# Fitting a minibinder to a WGR domain protein

The surface this binder covers is mostly loop, flanked by short stretches of helix. It offers proline, phenylalanine, leucine and methionine side chains, along with exposed backbone and some polar and charged groups. It belongs to a WGR domain protein from Porphyromonadaceae, and the sequence used may be one domain of that protein.

Target sequence: MIRVMRLADDKSDKFWRIETLGPDFVINWGKTGTSGRYELKACQDEDSCQRQVDELIRVKIKKGYSDLTSFCPQGQYYYDDDTFGLHPLTSHPVFRKYFTDDFYYSSVTESAPFGSDEGIDALWELSDLLRRRPHAELADFPQSLLMKLYQLPYFPPHDETLDELRELEGKECLGQPMLHVLRRTDRVIIASALAHIKITGELDSQLHELALRAIARLSKLTELGLPVRLTSDTLRAITEDLSRYDHEVIRAKQA

Starting minibinder, 85 residues: SEKQELFAKLVEEVDKKFAKNGSVSSLEDGLDKAKKKNSETPELLAFAIYQVLYNKGLFKPSYSAESIEEIEKVIEKAEEKQKES

Backbone model:
Amino acid sequence: MIRVMRLADDKSDKFWRIETLGPDFVINWGKTGTSGRYELKACQDEDSCQRQVDELIRVKIKKGYSDLTSFCPQGQYYYDDDTFGLHPLTSHPVFRKYFTDDFYYSSVTESAPFGSDEGIDALWELSDLLRRRPHAELADFPQSLLMKLYQLPYFPPHDETLDELRELEGKECLGQPMLHVLRRTDRVIIASALAHIKITGELDSQLHELALRAIARLSKLTELGLPVRLTSDTLRAITEDLSRYDHEVIRAKQA
Amino acid sequence: SEKQELFAKLVEEVDKKFAKNGSVSSLEDGLDKAKKKNSETPELLAFAIYQVLYNKGLFKPSYSAESIEEIEKVIEKAEEKQKES
Repeated sequence: MIRVMRLADDKSDKFWRIETLGPDFVINWGKTGTSGRYELKACQDEDSCQRQVDELIRVKIKKGYSDLTSFCPQGQYYYDDDTFGLHPLTSHPVFRKYFTDDFYYSSVTESAPFGSDEGIDALWELSDLLRRRPHAELADFPQSLLMKLYQLPYFPPHDETLDELRELEGKECLGQPMLHVLRRTDRVIIASALAHIKITGELDSQLHELALRAIARLSKLTELGLPVRLTSDTLRAITEDLSRYDHEVIRAKQA
Repeated sequence: SEKQELFAKLVEEVDKKFAKNGSVSSLEDGLDKAKKKNSETPELLAFAIYQVLYNKGLFKPSYSAESIEEIEKVIEKAEEKQKES
């Protein structure tokens, strides 16, 4: 269930949103027209969740809040809270619809796109950027993150063949194996693309192209025996989900 | 790591030098001097030059630029592009 309410007077205009998923609920609140703040709670079960939600709604109604029927869930940005981890209730509705596997909501499983240090760093850094600059250009975001957090040169994927990547075996960059630098780069790119959708429901077209190339390069690194930790099944699932999202959301809008 | 920190500092220094005089050939001269000294930093300087030239849009790599030799090719292309303007 979802309930969105507003309290407006001559001095303030604020919204309050509550939404449930099973035994969990989220509260989102702030100045009307902003992303606001989030609080997520896991209840013991669905019944206790609904009772607590009903009481919170009653309190807000008594304070003078009324239903906000013009709320557009797809027009809002969504942000995870690091005290609760990643959750569908703190994700954009488009992301929830097309990216349903449990691994998308893990910040600790190394085989998940947001479960590596690179993946979760990308999500938090993009979240911070978009809160400050909601319309920022994102094509250079992976490059900027690699410099800011890891002080690494940027080697974007450009459809390297398996043989070209094999020639890099034994070569180093800044005292690290070059193939490990490429692995980190590709994980940052993949997580950045998924984070863009998770926050906004949109995907920058250049970041989308980079993500597809990064998945392909990461798959080739796995064939060379590099411990990529994202499994072939996970990479295939991400590719299939991105394809369905692109076809049904992006290309459908153009039709 | 020590190399990553030095790389980041070299990127800042190379960026400032390039912004001040705009000369790709002066960056090439700096790399040549580092190579002749048999310095421990020629590869780090090469990566820093690569990164600054990439950031300025002076080349689009078709390969990973993991060696001084490949970066010297990048510098040549960037210098030619600069002369065209």

All structures and binding effects described here are computed predictions, not laboratory measurements. Each round applies substitutions to the working design, the best so far, and is judged against it.

## Round 1: Leu44Tyr, Tyr50Leu, Asn55Asp, Glu66Leu

In the binder's third helix, Leu44 touches target Leu174, Asn55 hydrogen-bonds to target Gln143, and Tyr50 lies against target Pro153 and Phe155 while bonding to the Tyr154 backbone. The binder's loop residue Glu66 meets target Leu168 and Met178.

Predicted affinity decreases, and the variant is dropped. The model cannot place it reliably, so no contacts single out a cause.

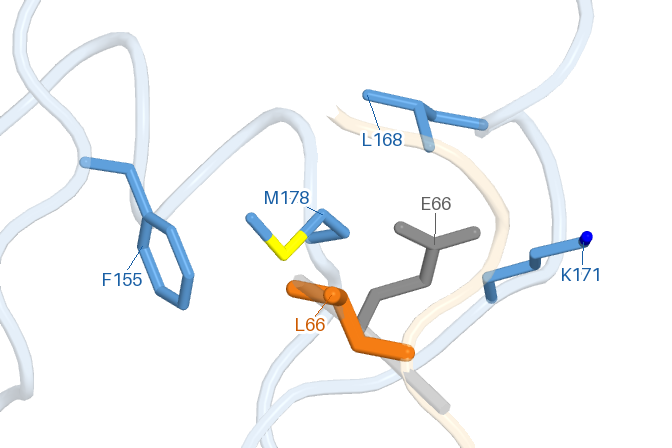
Glu66Leu near target Phe155, Leu168, Lys171 and Met178, with the old side chain gray, the new one orange and target residues blue. Here and below, any dashes link polar atoms that lie close in one sampled model; a bond that most other predictions lack is treated as absent in the text.

## Round 2: Phe7Ala, Tyr50Glu, Gln51Arg

Phe7, in the binder's first helix, nestles among target Met147, Gln151, Leu152, Pro153 and Leu174. Binder Tyr50 and Gln51 both hydrogen-bond to the target's Tyr154 backbone.

The result is a large predicted loss, again without a trustworthy pose. Removing aromatic rings and adding charges beside a nonpolar patch is a plausible explanation. The starting design stays.

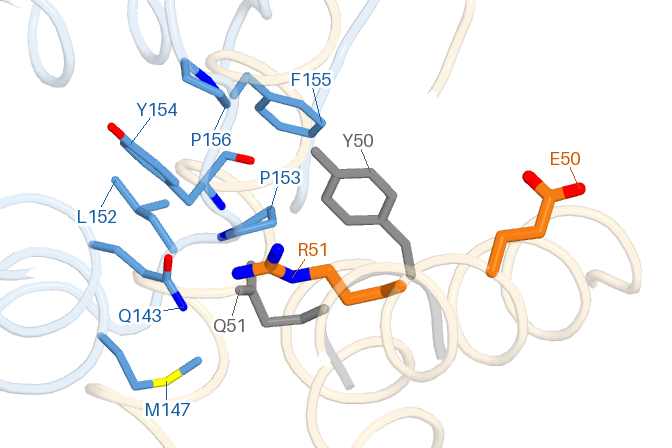
Tyr50Glu and Gln51Arg, laid onto the earlier pose, with target Gln143, Met147 and Leu152 through Pro156.

## Round 3: Ala8Val, Lys37Glu

Binder Ala8, in the first helix, touches target Gln151. Lys37, in the second, has no lasting target contact.

Together these are predicted to boost binding, and both are kept. Val8 reaches Met147 as well as Gln151, while Glu37 stays clear. Binder Pro61 and Tyr63 also pick up target Pro156 and His158, respectively. Valine may fill the space better, though its effect is not isolated.

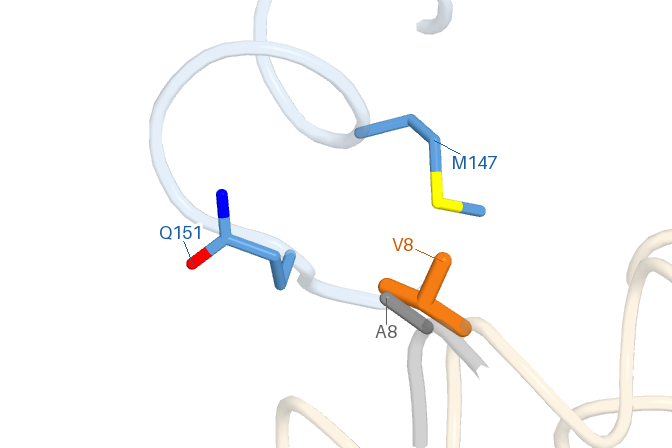
Ala8Val with target Met147 and Gln151.

## Round 4: Lys60Glu, Glu70Gly

Neither binder Lys60, in a loop, nor Glu70, in the fourth helix, steadily touches the target.

Predicted affinity increases, and both join the working design. The new residues also stay off the target. Binder Phe47 gains target Met178 and Tyr50 engages Pro153 and the Tyr154 backbone, but Tyr63 loses contacts. These mixed shifts do not clearly explain the gain.

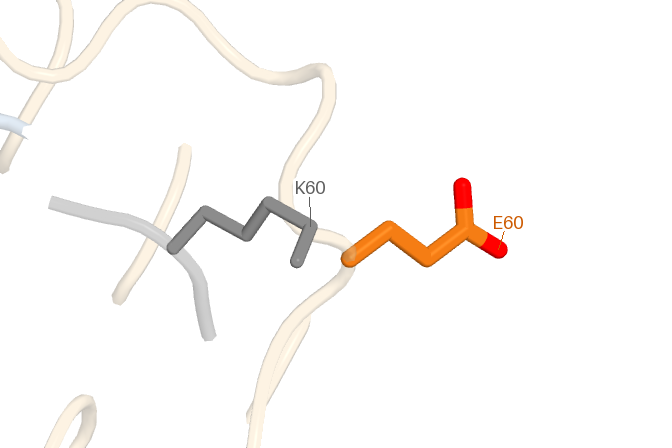
Lys60Glu, with the old binder laid onto the new pose and no target residue close enough to draw.

## Round 5: Leu27Phe, Phe47Leu

Binder Leu27 sits off the interface in the second helix. Phe47, in the third, contacts target Pro153, Phe155, Cys173, Leu174 and Met178.

The pair is computed to be strongly unfavorable and is discarded. Leu47 retains only Pro153 and Leu174, suggesting that leucine cannot span the patch as the ring does. Phe27 makes no steady target contact but could affect the fold.

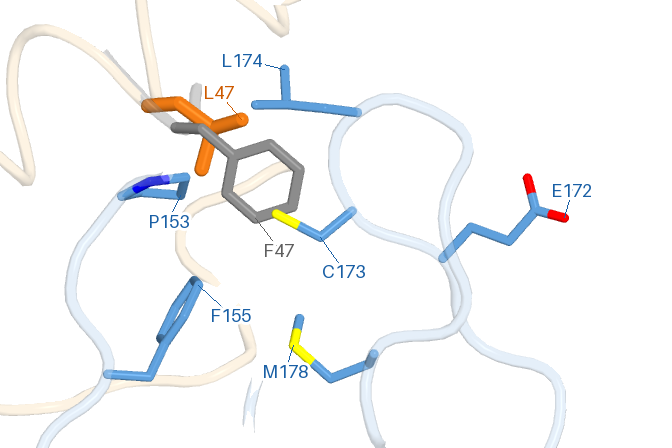
Phe47Leu with target Pro153, Phe155, Glu172, Cys173, Leu174 and Met178.

## Round 6: Glu28Lys, Ala46Ser, Glu66Leu

Binder Glu28 and Ala46, in the second and third helices, lack steady target contacts. Glu66 now lies against target Phe155, Leu168, Met178 and Leu182, forming a salt bridge with Arg217 but sitting near the like-charged Glu160.

This set brings a predicted gain and is carried forward. Leu66 touches Lys171 and Met178, while Lys28 and Ser46 stay clear. Taking a charge out of largely nonpolar surroundings may outweigh the lost salt bridge. Glu66Leu also appears in round 1, so its companions evidently matter.

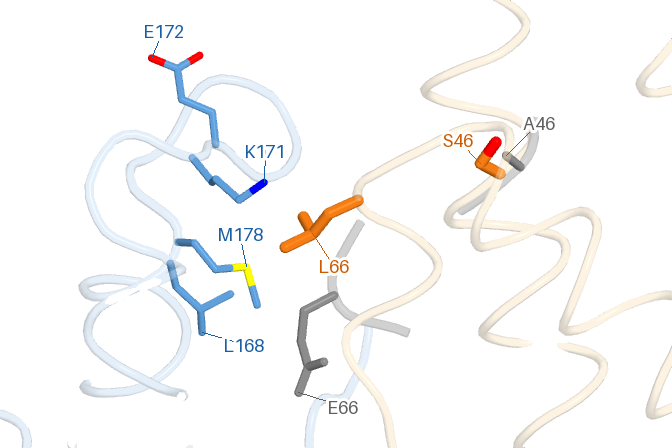
Glu66Leu and Ala46Ser with target Leu168, Lys171, Glu172 and Met178, the old binder laid onto the new pose.

## Round 7: Gln4Met, Tyr50Val

In the first helix, binder Gln4 bonds to the target's Tyr150 backbone and touches Gln151 and Leu174. Tyr50 holds Phe155 and the Tyr154 backbone.

Predicted affinity decreases sharply, so neither is kept. Met4 preserves the packing without the hydrogen bond, whereas Val50 loses steady contact altogether. Valine is probably too short to reach.

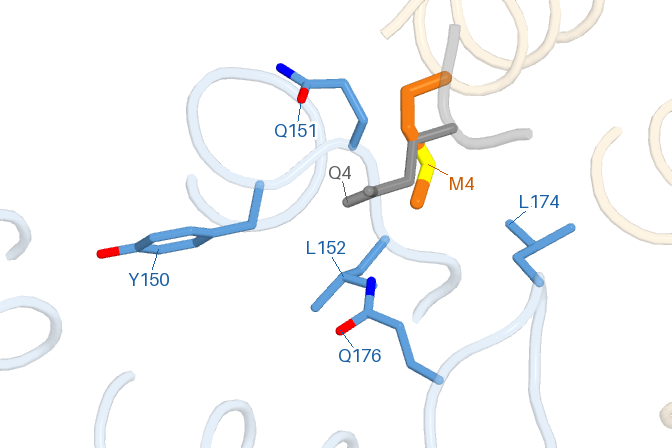
Gln4Met with target Tyr150, Gln151, Leu152, Leu174 and Gln176.

## Round 8: Lys3Arg, Tyr50Phe, Gln51His, Tyr54Phe

Binder Lys3 rests on target Leu174. Tyr50 and Gln51 bond to the Tyr154 backbone and touch Phe155 and Met147, respectively. Tyr54, further along the third helix, meets target Gln143, Tyr154 and Pro156.

By the model, this variant is much less likely to bind, and it is set aside. Arg3 only grazes Leu174, and Phe50 and His51 give up the backbone bonds. His51 bonds to Gln143 instead, while Phe54 and binder Asn55 lose that residue. The combined disruption of this polar network may be the cost.

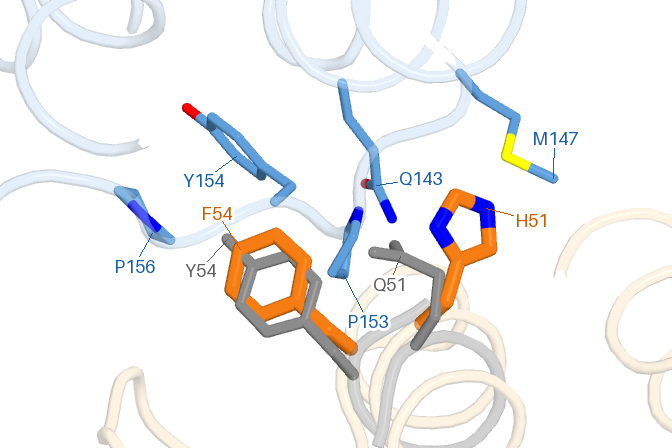
Tyr54Phe and Gln51His with target Gln143, Met147, Pro153, Tyr154 and Pro156.

## Round 9: Ser39Pro, Ser64Asp, Glu84Ala

The binder's loop residues Ser39 and Ser64, and Glu84 in its fourth helix, make no lasting target contact.

Predicted affinity is essentially unchanged, and the working design stands. The replacements also stay off the target, which likely explains the tolerance, although binder Leu66 loses target Lys171.

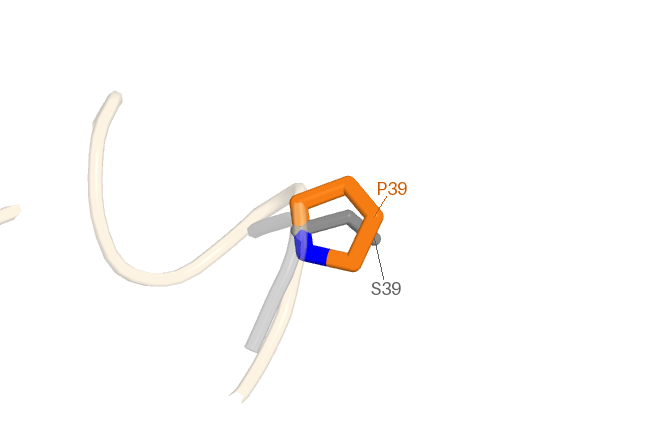
Ser39Pro, with no target residue near enough to draw.

## Round 10: Ser26Ala, Leu44Ile, Ser64Asp, Ile75Met

Binder Leu44 now only brushes target Leu174. Ser26 in the second helix, Ser64 in the loop and Ile75 in the fourth helix have no steady partners on the target.

The combination is computed to be favorable, and all four are adopted. Ile44 settles against Leu174, the other replacements stay clear, and binder Tyr54 loses target Gln143. Isoleucine's branching may fit better, though indirect effects could contribute.

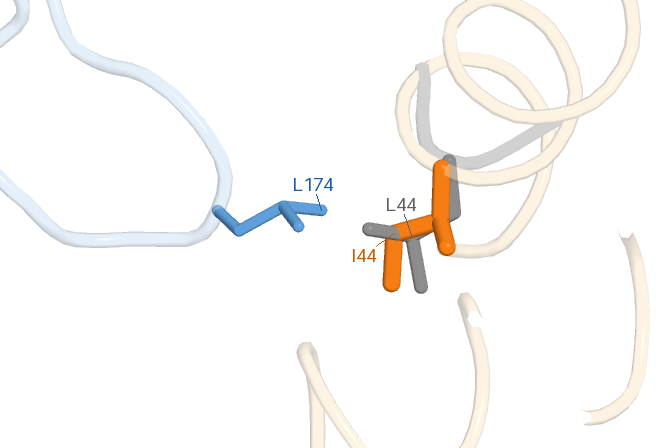
Leu44Ile with target Leu174.

## Round 11: Val8Thr, Ile44Thr, Phe47Glu

Binder Val8 touches target Gln151, Ile44 touches Leu174, and Phe47 spans Pro153, Phe155, Cys173 and Leu174.

These substitutions are predicted to diminish binding and are not retained. Both threonines keep their partners, but Glu47 holds only Leu174. A carboxylate probably suits this greasy patch poorly.

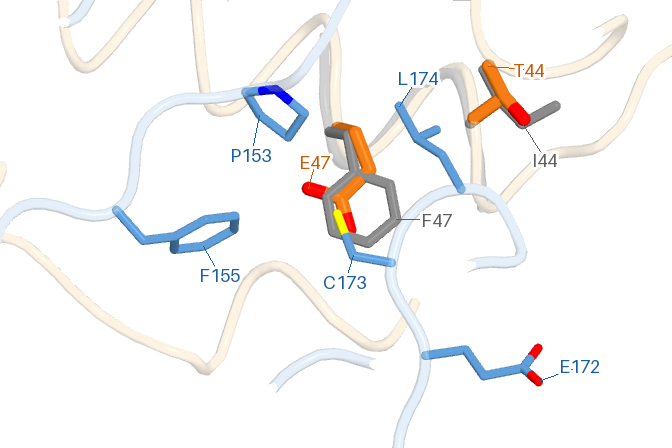
Phe47Glu and Ile44Thr with target Pro153, Phe155, Glu172, Cys173 and Leu174.

## Round 12: Tyr50Met, Pro61Glu

Binder Tyr50 engages target Phe155 and the Tyr154 backbone, while the loop's Pro61 lies against target Pro156 and His158.

Predicted binding holds about level, leaving the working design in place. Met50 keeps Phe155, Glu61 keeps His158, and binder Tyr54 regains target Gln143. Tyr50's hydrogen bond thus seems dispensable here, perhaps because methionine still reaches the target.

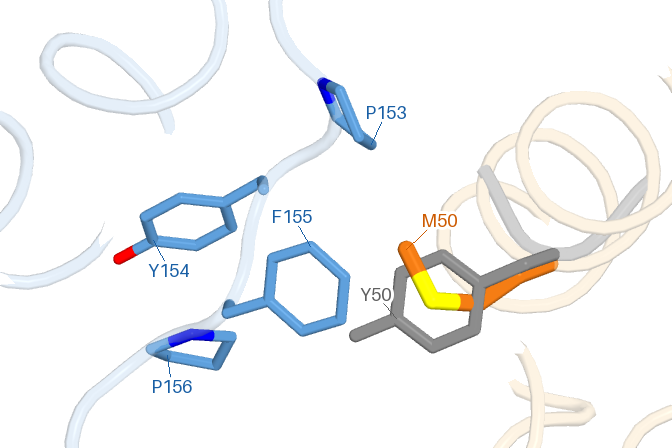
Tyr50Met with target Pro153, Tyr154, Phe155 and Pro156.

## Round 13: Ser1Thr, Gln4Met

At the binder's tip, Ser1 skims target Leu174. Gln4 touches Gln151 and Leu174 and bonds to the Tyr150 backbone.

There is little predicted change, and neither is adopted. Thr1 has no steady contact, while Met4 trades the hydrogen bond for packing against target Gln176. This tolerance points to Tyr50Val as the likelier cause of round 7's loss.

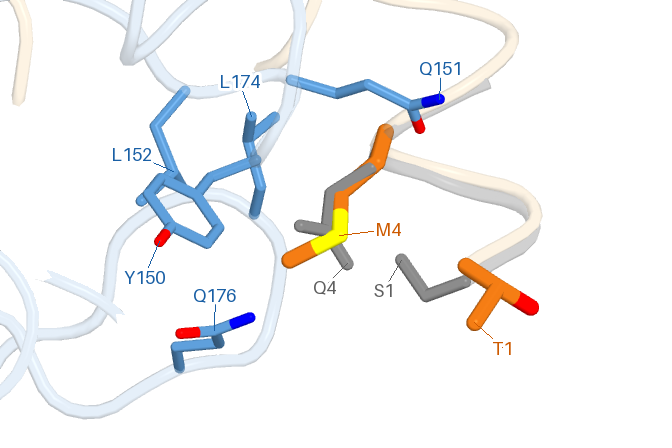
Gln4Met and Ser1Thr with target Tyr150, Gln151, Leu152, Leu174 and Gln176.

## Round 14: Phe7Glu, Tyr50Asp, Ser62Arg

Binder Phe7 still sits among target Met147, Gln151, Leu152, Pro153 and Leu174, and Tyr50 keeps its hold on Phe155 and Tyr154. The loop's Ser62 lightly touches target Phe155 and His158.

A steep predicted loss rules out the variant, which has no dependable pose. As in round 2, both rings are gone, and burying acids in their place is probably costly.

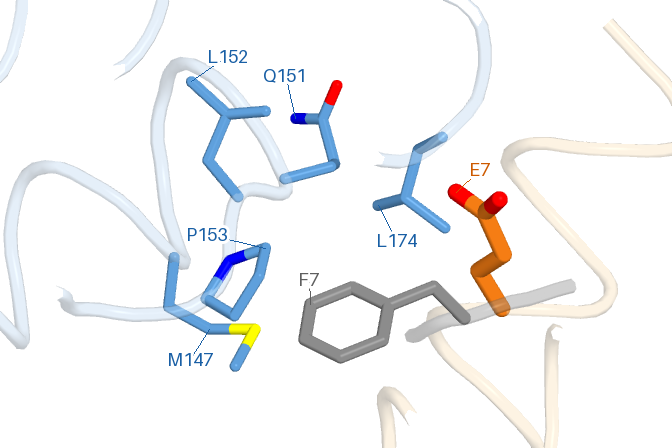
Phe7Glu, laid onto the earlier pose, with target Met147, Gln151, Leu152, Pro153 and Leu174.

## Round 15: Phe47Asn, Tyr63Phe

Binder Phe47 covers target Pro153, Phe155, Cys173 and Leu174. The loop's Tyr63 lies among target Phe155, His158, Glu160, Leu168, Met178 and Leu182, hydrogen-bonding to Glu160 and Arg217.

Predicted affinity decreases greatly, and both are rejected. Asn47 loses Phe155 and Cys173. Phe63 keeps most of its packing but, lacking the hydroxyl, forms neither hydrogen bond. Either change could be responsible.

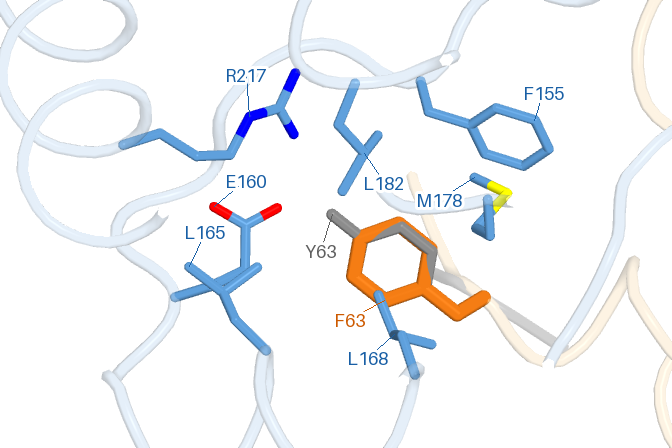
Tyr63Phe with target Phe155, Glu160, Leu165, Leu168, Met178, Leu182 and Arg217.

## The resulting design

The best design is the one from round 10, combining the substitutions of rounds 3, 4, 6 and 10. Its predicted binding is far better than the starting design's, and its interface is modelled with confidence.

Final sequence: SEKQELFVKLVEEVDKKFAKNGSVSALKDGLDKAKKENSETPEILSFAIYQVLYNKGLFEPSYDALSIEGIEKVMEKAEEKQKES

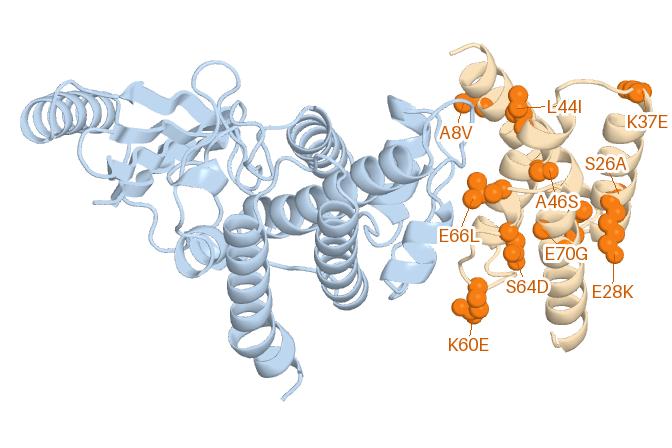
The final complex, with the target pale blue, the binder pale orange and side chains that differ from the start as orange spheres.

## What this target wants from a binder

The predictions favor phenylalanine at binder positions 7 and 47, covering the nonpolar surface around target Pro153 and Leu174. Every variant replacing either is computed to be unfavorable, though always with other substitutions present. Modest hydrophobic side chains suit the edges: binder Val8, Val11, Ile44 and Leu66.

Binder position 50 appears to need reach toward target Phe155, which tyrosine or methionine provides, while position 4 tolerates glutamine or methionine. The models also favor keeping binder Gln51 for the Tyr154 backbone, Tyr54 against Tyr154 and Pro156, Asn55 for Gln143, and Tyr63 for Glu160 and Arg217.

What the predictions disfavor is a short or charged side chain at binder positions 7, 47 or 50, or giving up several interface hydrogen bonds at once.